The binder covered a helical surface on a bacterial carboxymuconolactone decarboxylase-like domain-containing protein. Small alanines and a leucine formed a nonpolar stretch of that surface, with basic and acidic side chains around it. The binder was a 94-residue minibinder, and each design added one or two mutations to the baseline, the best sequence up to that point. All structures and binding outcomes described here were computed, and none came from an experiment.

Target sequence: MTYEHFRQTSAAAHAALLAMGKAVDDSGLEKELTELVKLRVSQINGCAFCTQLHLNVARRIGVETQKLDLLVAWRDAGVYSARERAALLWAEQITTMATHRTTTDDYTALFRDFSEEEAINLTVAIANINAWNRIAGGLHFPPPAA

Starting binder sequence: GAYREYQRYDRAYKAAKTLEEKIRAVEDFVRVVAGRESEYLPEELFSLAANTVDLLLDGRRKGDPEIMRRALRAAANMGPEGRQLFRYALALAL

Here is the predicted structure of the unmutated complex.
């Protein structure tokens, strides 16, 4: 199935998914951070469509090339800020929560680098990209051109 | 390129202090995008559409029929993707 067929067939759901993204972008969370998170979650979930799309977005907005190249191995890469590492860790935890229960300690650790409002919007961003990954990956959307 | 055009629009819209300034930013960017929708990300087209809905609704709340008319005209002048996104952004806002 194609992205365009999904957009045309389920236009209300398509618009709602984009509206969630806009709400996060308007919240004050930095776009470079949320795009790294979206890209990492797409790698974890194996969504080719979303992986290419968020590489394109990250390159368009000027995310450092090395941050994109090493993202699959972010824990050992040494190129991410403390704030970026906290967001990536949270993204891993939320994305895998069906097989690994998040704890109160995991949740509390987030507040070292994020305000309550930021943590909420970061969590919305992670949930939103997980939904996109399931739709695009589950329905086998061909990835966009680079 | 297209991203710098979007950035200029986005900055102008966010910096605007009046409905007049906001609708001008929307009108200007609708003209830029016309016939060129494929050069813009879906999220960029959605941002334009959703901001246009906000202007329509703000115009209604403030009793400003001219802003409402201009918002509807801007929506009508969007390309096919933008018009679809406007419809569903409006439905979400109501």
């Amino acid at each position: 199935m194609t992205y365009e067929h999904f957009r045309q067939t389920s236009a209300a759901a398509h618009a709602a998914l984009l509206a969630m993204g806009k709400a996060v972008d308007d919240s004050g969370l930095e776009k470079e951070l949320t795009e790294l998170v979206k890209l990492r979650v797409s790698q974890i979930n194996g969504c080719a469509f979303c992986t290419q799309l968020h590489l394109n977005v990250a390159r368009r907005i000027g995310v450092e090339t090395q941050k994109l190249d090493l993202l699959v191995a972010w824990r050992d890469a040494g190129v991410y800020s403390a704030r970026e590492r906290a967001a990536l860790l949270w993204a891993e935890q939320i994305t895998t929560m069906a097989t690994h229960r998040t704890t109160t300690d995991d949740y509390t650790a987030l507040f070292r680098d994020f305000s309550e409002e930021e943590a909420i919007n970061l969590t919305v961003a992670i949930a939103n990209i997980n939904a996109w990954n399931r739709i695009a990956g589950g329905l086998h959307f061909p990835p966009p051109a680079a | 390129g297209a991203y710098r055009e979007y950035q200029r629009y986005d900055r102008a819209y966010k910096a605007a202090k009046t409905l007049e300034e906001k609708i001008r930013a929307v009108e200007d960017f609708v003209r830029v995008v016309a016939g060129r929708e494929s050069e813009y990300l879906p999220e960029e087209l959605f941002s334009l559409a959703a901001n246009t809905v906000d202007l329509l609704l703000d115009g209604r709340r403030k009793g400003d029929p001219e802003i409402m008319r201009r918002a509807l005209r801007a929506a009508a002048n969007m390309g096919p993707e933008g018009r679809q996104l406007f419809r569903y952004a409006l439905a979400l806002a109501l």

## Design 1: position 24

With p.Arg24Asp, the binder was predicted to bind about as well as the baseline. The mutation reversed a charge in the binder's second helix, but neither arginine nor aspartate made lasting contact with the target, which probably explains the indifference. It was not carried forward.

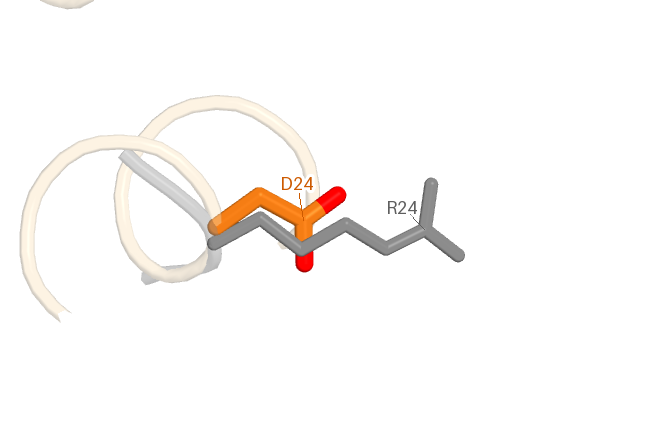
The site of p.Arg24Asp, with the old side chain in gray and the new one in orange; target residues, blue in these close-ups, are too distant to appear here. Only one of the repeated predictions is pictured each time, with dashes for its possible hydrogen bonds; some don't hold up in repeat predictions, and the text doesn't count them.

## Design 2: position 67

The mutation p.Ile67Val left predicted binding essentially unchanged. It shortened a branched, nonpolar side chain in the binder's fourth helix, where neither version steadily engaged the target. The baseline kept its isoleucine.

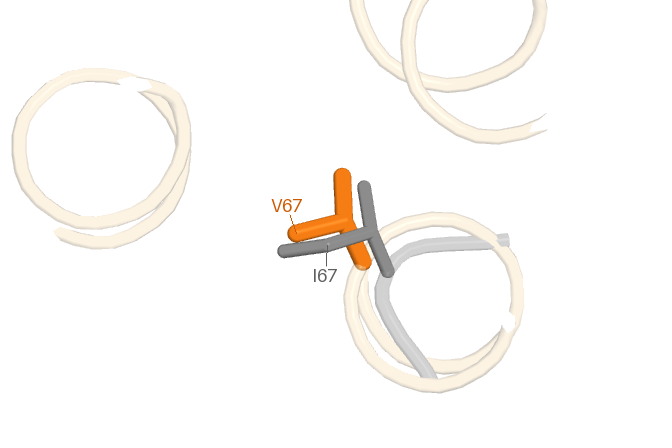
The site of p.Ile67Val, with no target residue near enough to be drawn.

## Design 3: position 51

A binder carrying p.Asn51Tyr was predicted to bind worse. Asn51, in the binder's third helix, had formed a hydrogen bond with target Lys22, whereas tyrosine only rested against that lysine. A small amide can accept a hydrogen bond from a lysine's charged tip, and the bulky ring apparently offered no equivalent. Asn51 stayed.

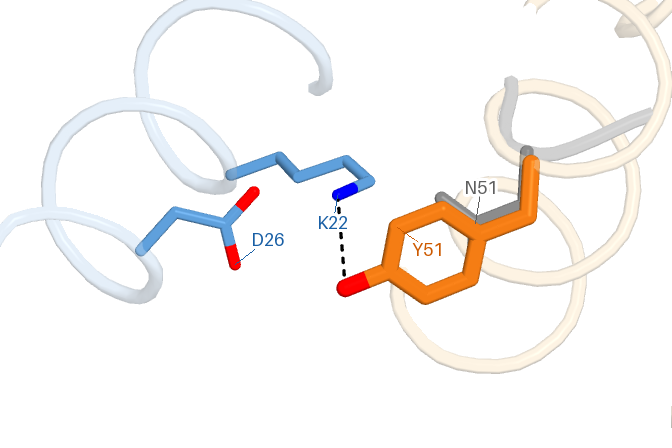
The mutation p.Asn51Tyr beside target Lys22 and Asp26.

## Design 4: position 2

Introducing p.Ala2Asp made little difference to predicted binding. An acid near target Arg60 might have formed a salt bridge, but this first-helix position only grazed the arginine, as alanine or as aspartate. Elsewhere, binder Gln84 lost its hydrogen bond to the backbone of target Arg7, at no evident cost. The mutation was set aside.

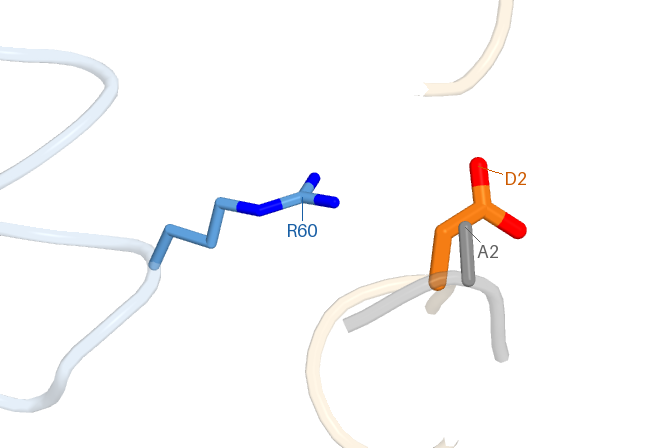
The mutation p.Ala2Asp near target Arg60.

## Design 5: positions 41 and 46

The pair p.Leu41Asn/p.Phe46Val was predicted to bind far worse. In the baseline, Leu41 in a binder loop lay against target Val57 and Arg60, while Phe46 in the third helix spread across target Ala15, Leu18, Ala19 and Lys22. The variant could not be placed reliably on the target, so its contacts were unknown. Making one hydrophobic residue polar and shrinking the other plausibly removed much of the buried nonpolar surface, though their separate effects could not be judged. Both were discarded.

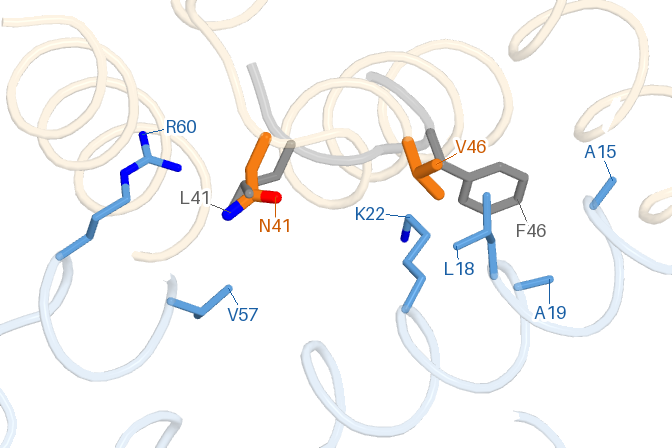
The mutations p.Leu41Asn/p.Phe46Val with target Ala15, Leu18, Ala19, Lys22, Val57 and Arg60.

## Design 6: positions 44 and 47

Predicted binding fell sharply with p.Glu44Asp/p.Ser47Trp, both in the binder's third helix. The shorter aspartate preserved the salt bridge that Glu44 had made with target Arg60. Tryptophan pressed against target Lys22 and Asp26, where serine had merely brushed Lys22.

Other contacts shifted too. Binder Tyr3 gained a hydrogen bond to the backbone of target Arg60 but left target Ile61. Binder Glu81 formed a hydrogen bond with the target's own Tyr3, binder Leu85 met target Ala15, and binder Asn51 lost its bond to target Lys22. The large ring, the shorter acid or both may have nudged the binder into a less favorable position despite the added contacts. Neither mutation was kept.

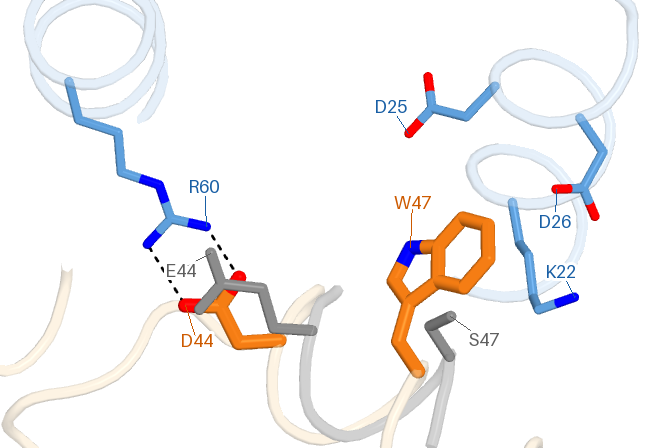
The mutations p.Glu44Asp/p.Ser47Trp with target Lys22, Asp25, Asp26 and Arg60.

## Design 7: positions 51 and 81

The combination p.Asn51His/p.Glu81Ala was predicted to bind worse than the baseline. Histidine at binder position 51 made only glancing contact with target Lys22, in place of the asparagine's hydrogen bond. In the fifth helix, Glu81 had leaned on target Arg7 while sitting near the like charge of target Glu4. Alanine removed that charge but scarcely reached Arg7. The lost hydrogen bond echoed design 3, although either mutation could have contributed, and the baseline stood.

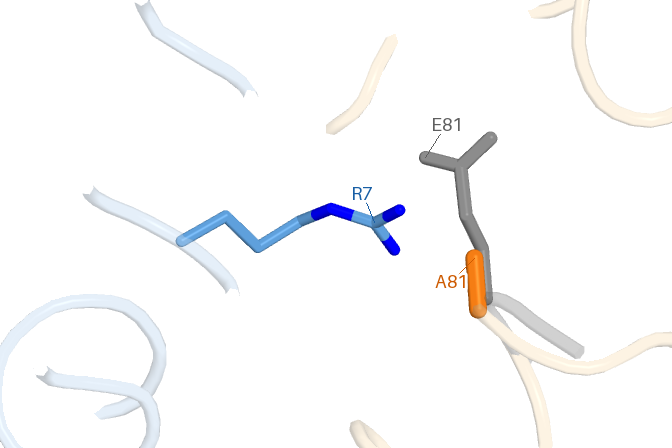
The p.Glu81Ala mutation of this pair beside target Arg7.

## Design 8: positions 44 and 46

With p.Glu44Arg/p.Phe46Leu, the binder was predicted to bind much worse. No trustworthy arrangement of the complex emerged, so only the former contacts offered clues. Arginine put a positive charge where binder Glu44 had paired with the positive target Arg60, and leucine replaced the broad ring that had covered the patch around target Leu18. Repulsion, poorer coverage or both could have been responsible. The pair was dropped.

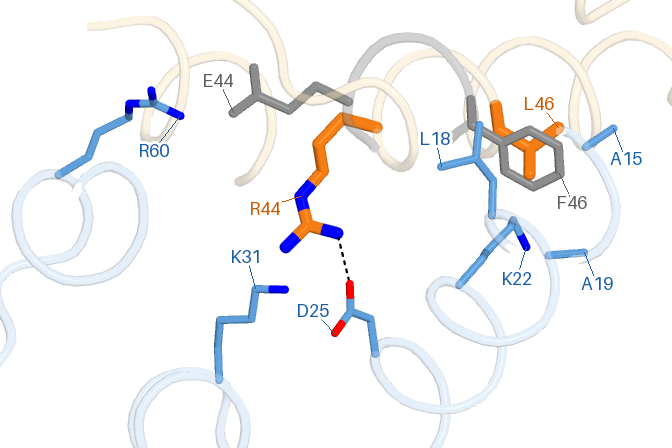
The mutations p.Glu44Arg/p.Phe46Leu with target Ala15, Leu18, Ala19, Lys22, Asp25, Lys31 and Arg60.

## Design 9: positions 46 and 81

The pair p.Phe46Tyr/p.Glu81Tyr was predicted to bind on a par with the baseline. Binder Tyr46 retained the ring's contacts with target Leu18, Ala19 and Lys22, though not with Ala15. Binder Tyr81 still lay against target Arg7, and it also reached target His14 and formed a hydrogen bond with target Tyr3. Binder Gln84 again lost its bond to the target Arg7 backbone. Position 46 seemed to tolerate another aromatic residue, although a gain at one site might have masked a loss at the other. Neither mutation was adopted.

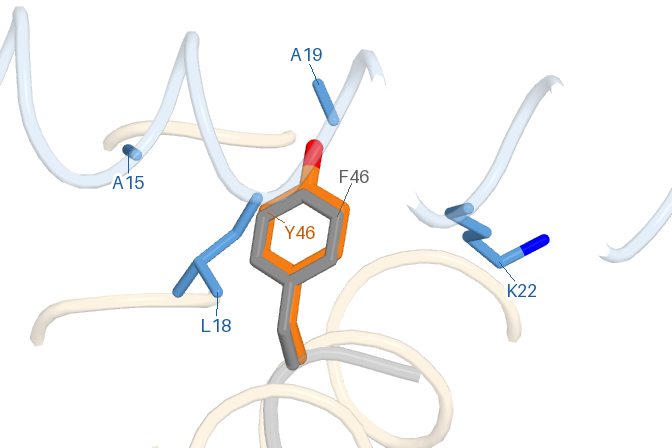
The p.Phe46Tyr mutation of this pair with target Ala15, Leu18, Ala19 and Lys22.

## Design 10: position 44

On its own, p.Glu44Tyr was predicted to bind worse. The salt bridge with target Arg60 disappeared, and tyrosine found no steady partner. Binder Leu41 also came away from target Val57 and Arg60, and binder Gln84 lost its bond to the target Arg7 backbone. The glutamate therefore appeared to help hold the neighboring loop against the target, and it was retained.

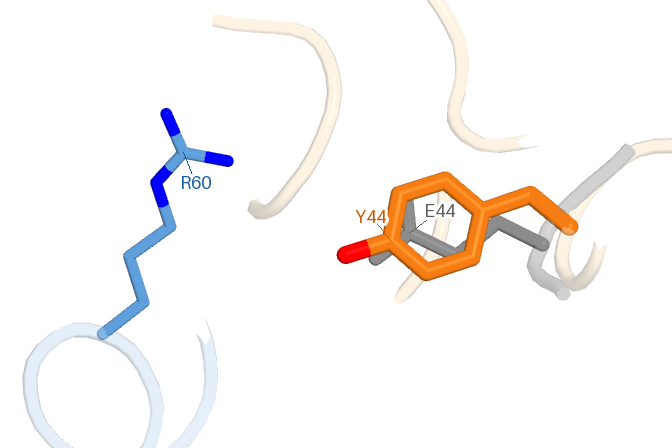
The mutation p.Glu44Tyr near target Arg60.

## Design 11: position 3

Predicted binding weakened with p.Tyr3Val. In the binder's first helix, Tyr3 had spanned target Arg60 and Ile61, but valine touched only Arg60. The hydrogen bond between binder Asn51 and target Lys22 was lost as well. A large ring can cover both an arginine's flank and an adjacent hydrophobic side chain, and valine was probably too short to do so. The baseline was unchanged.

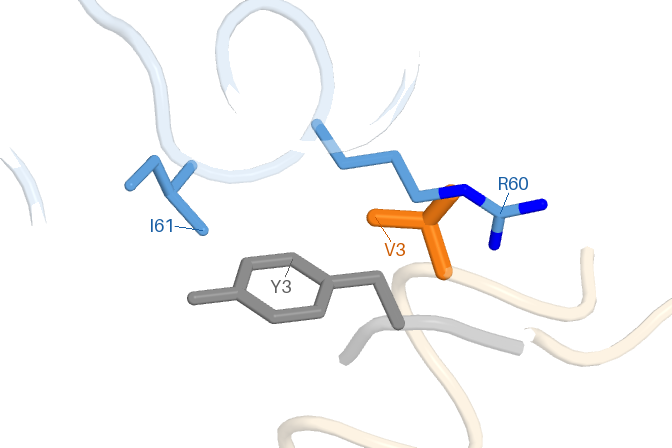
The mutation p.Tyr3Val with target Arg60 and Ile61.

## Design 12: position 85

A binder carrying p.Leu85His was predicted to bind better. Leucine and histidine alike, in the binder's fifth helix, only skimmed target His14 and Leu18, so the local contacts did not explain the gain. Farther away, binder Lys14 formed a salt bridge with target Asp26, and binder Pro42 lost contact with target Leu18. A small shift in how the binder sat may have allowed the new charge pair. This design became the baseline.

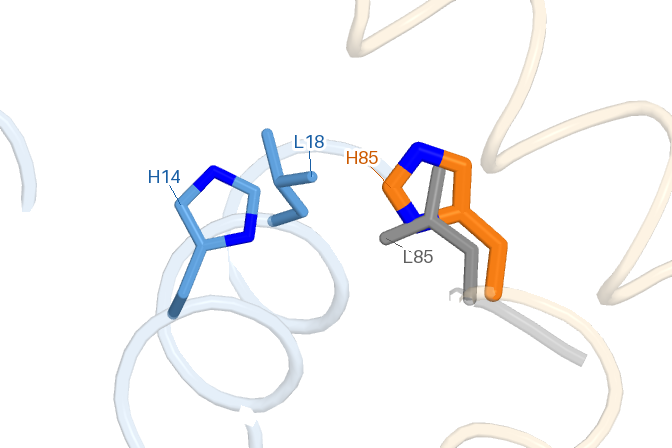
The mutation p.Leu85His near target His14 and Leu18.

## Design 13: positions 42 and 81

Adding p.Pro42Val/p.Glu81Asn gave a design that was predicted to bind better than the His85 baseline. In the binder's third helix, Pro42 had rested on target Tyr3, whereas valine settled against target Leu18, a natural partner for a branched nonpolar side chain. Binder Glu81 by now hardly touched target Arg7, and asparagine formed a hydrogen bond with it. Either new contact could have helped, and neither mutation was tested alone. Both joined His85 in the new baseline.

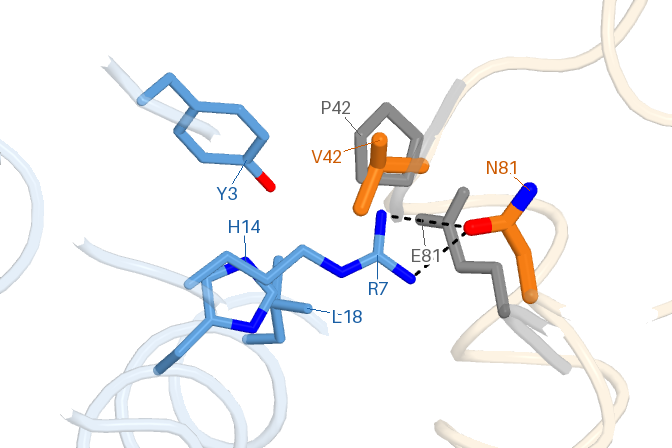
The mutations p.Pro42Val/p.Glu81Asn with target Tyr3, Arg7, His14 and Leu18.

## Design 14: positions 7 and 67

No appreciable change in predicted binding followed p.Gln7Glu/p.Ile67Val. Binder positions 7, in the first helix, and 67, in the fourth, lacked stable contact with the target both before and after. The added charge and the trimmed side chain presumably had nothing across the interface to act on, and neither was carried forward.

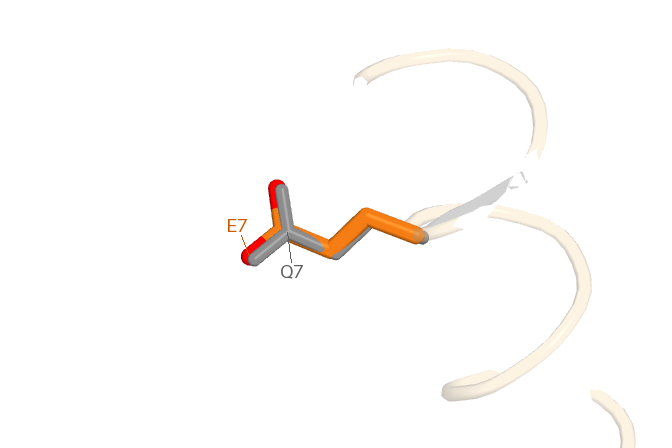
The p.Gln7Glu mutation of this pair, with no target residue close enough to be shown.

## Design 15: positions 3 and 46

The pair p.Tyr3Asp/p.Phe46Met was predicted to bind far worse. It removed the binder's aromatic rings from target Arg60 and Ile61 and from the patch around target Leu18, and the position of the binder became uncertain. Aspartate is short and charged, while methionine is nonpolar but flexible and lacks a flat face. The outcome fitted earlier losses of these rings without showing which mattered more. Both rings were kept.

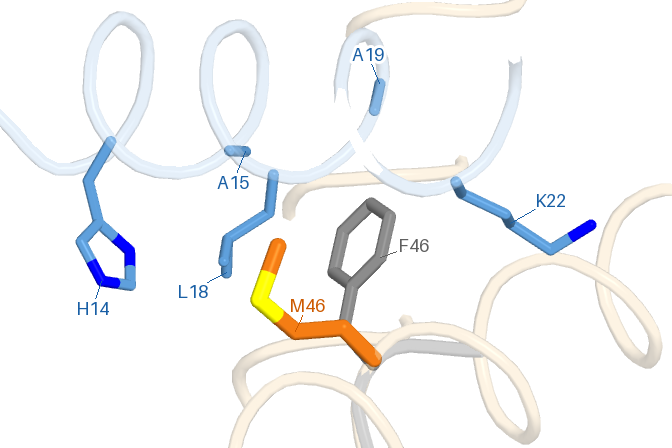
The p.Phe46Met mutation of this pair, laid onto the earlier design's pose, with target His14, Ala15, Leu18, Ala19 and Lys22.

## Design 16: positions 44 and 84

With p.Glu44Val/p.Gln84Asn, predicted binding dropped steeply. No dependable model of the bound variant was obtained. Valine could not replace the salt bridge from binder Glu44 to target Arg60, whereas Gln84, in the binder's fifth helix, had only lightly touched target Arg7 and Ala11 in this baseline. Together with design 10, this made position 44 the likelier cause, though the shorter amide at 84 was not excluded. The baseline held.

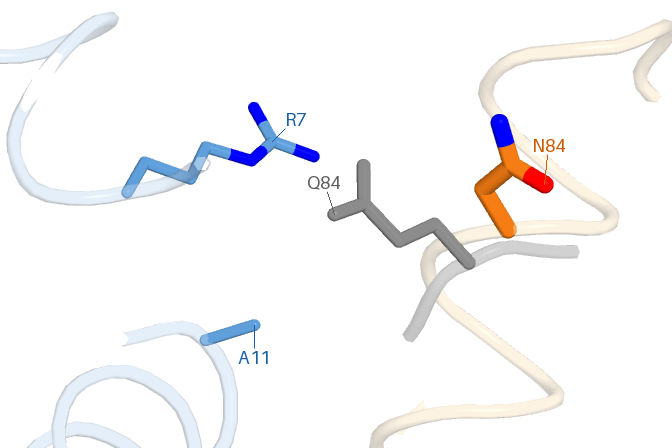
The p.Gln84Asn mutation of this pair, laid onto the earlier design's pose, with target Arg7 and Ala11.

## The resulting binder

The best overall was design 13, which carried p.Pro42Val/p.Glu81Asn/p.Leu85His relative to the start. It was predicted to bind far better than the starting binder, and its interface was modelled with confidence.

Final binder sequence: GAYREYQRYDRAYKAAKTLEEKIRAVEDFVRVVAGRESEYLVEELFSLAANTVDLLLDGRRKGDPEIMRRALRAAANMGPNGRQHFRYALALAL

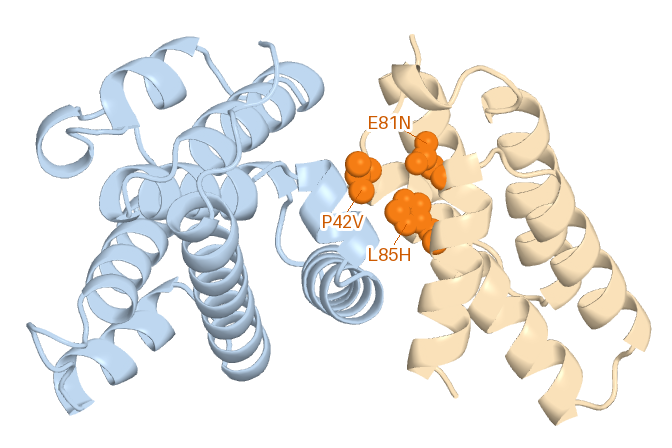
The whole final complex, with the target in pale blue, the binder in pale orange and the side chains that differ from the start as orange spheres.

## What the predictions favored

The predictions favored an aromatic ring at binder position 46, over target Ala15, Leu18, Ala19 and Lys22. Every design with a nonaromatic residue there fared far worse, although each also carried another mutation. Around target Arg60, they favored a large ring at binder position 3, reaching Ile61, and glutamate at 44, with the nonpolar Leu41 alongside. At target Lys22, they favored the hydrogen-bonding amide of binder Asn51.

The gains came with histidine at binder position 85 and with the combination of a small hydrophobic residue at 42, facing target Leu18, and a neutral amide at 81, facing target Arg7. Binder Tyr88 and Leu92 covered the target's alanine-rich stretch, and binder Lys14 and Glu43 paired with target Asp26 and Lys31, but these positions were never varied.

The changes to avoid, on these predictions, were removing the rings at binder positions 3 and 46, losing the acid at 44 and putting a ring at 51. Tryptophan at 47 combined with aspartate at 44 was also disfavored, even with the salt bridge intact. Mutations at binder positions 2, 7, 24 and 67, at or beyond the edge of the interface, offered no predicted benefit.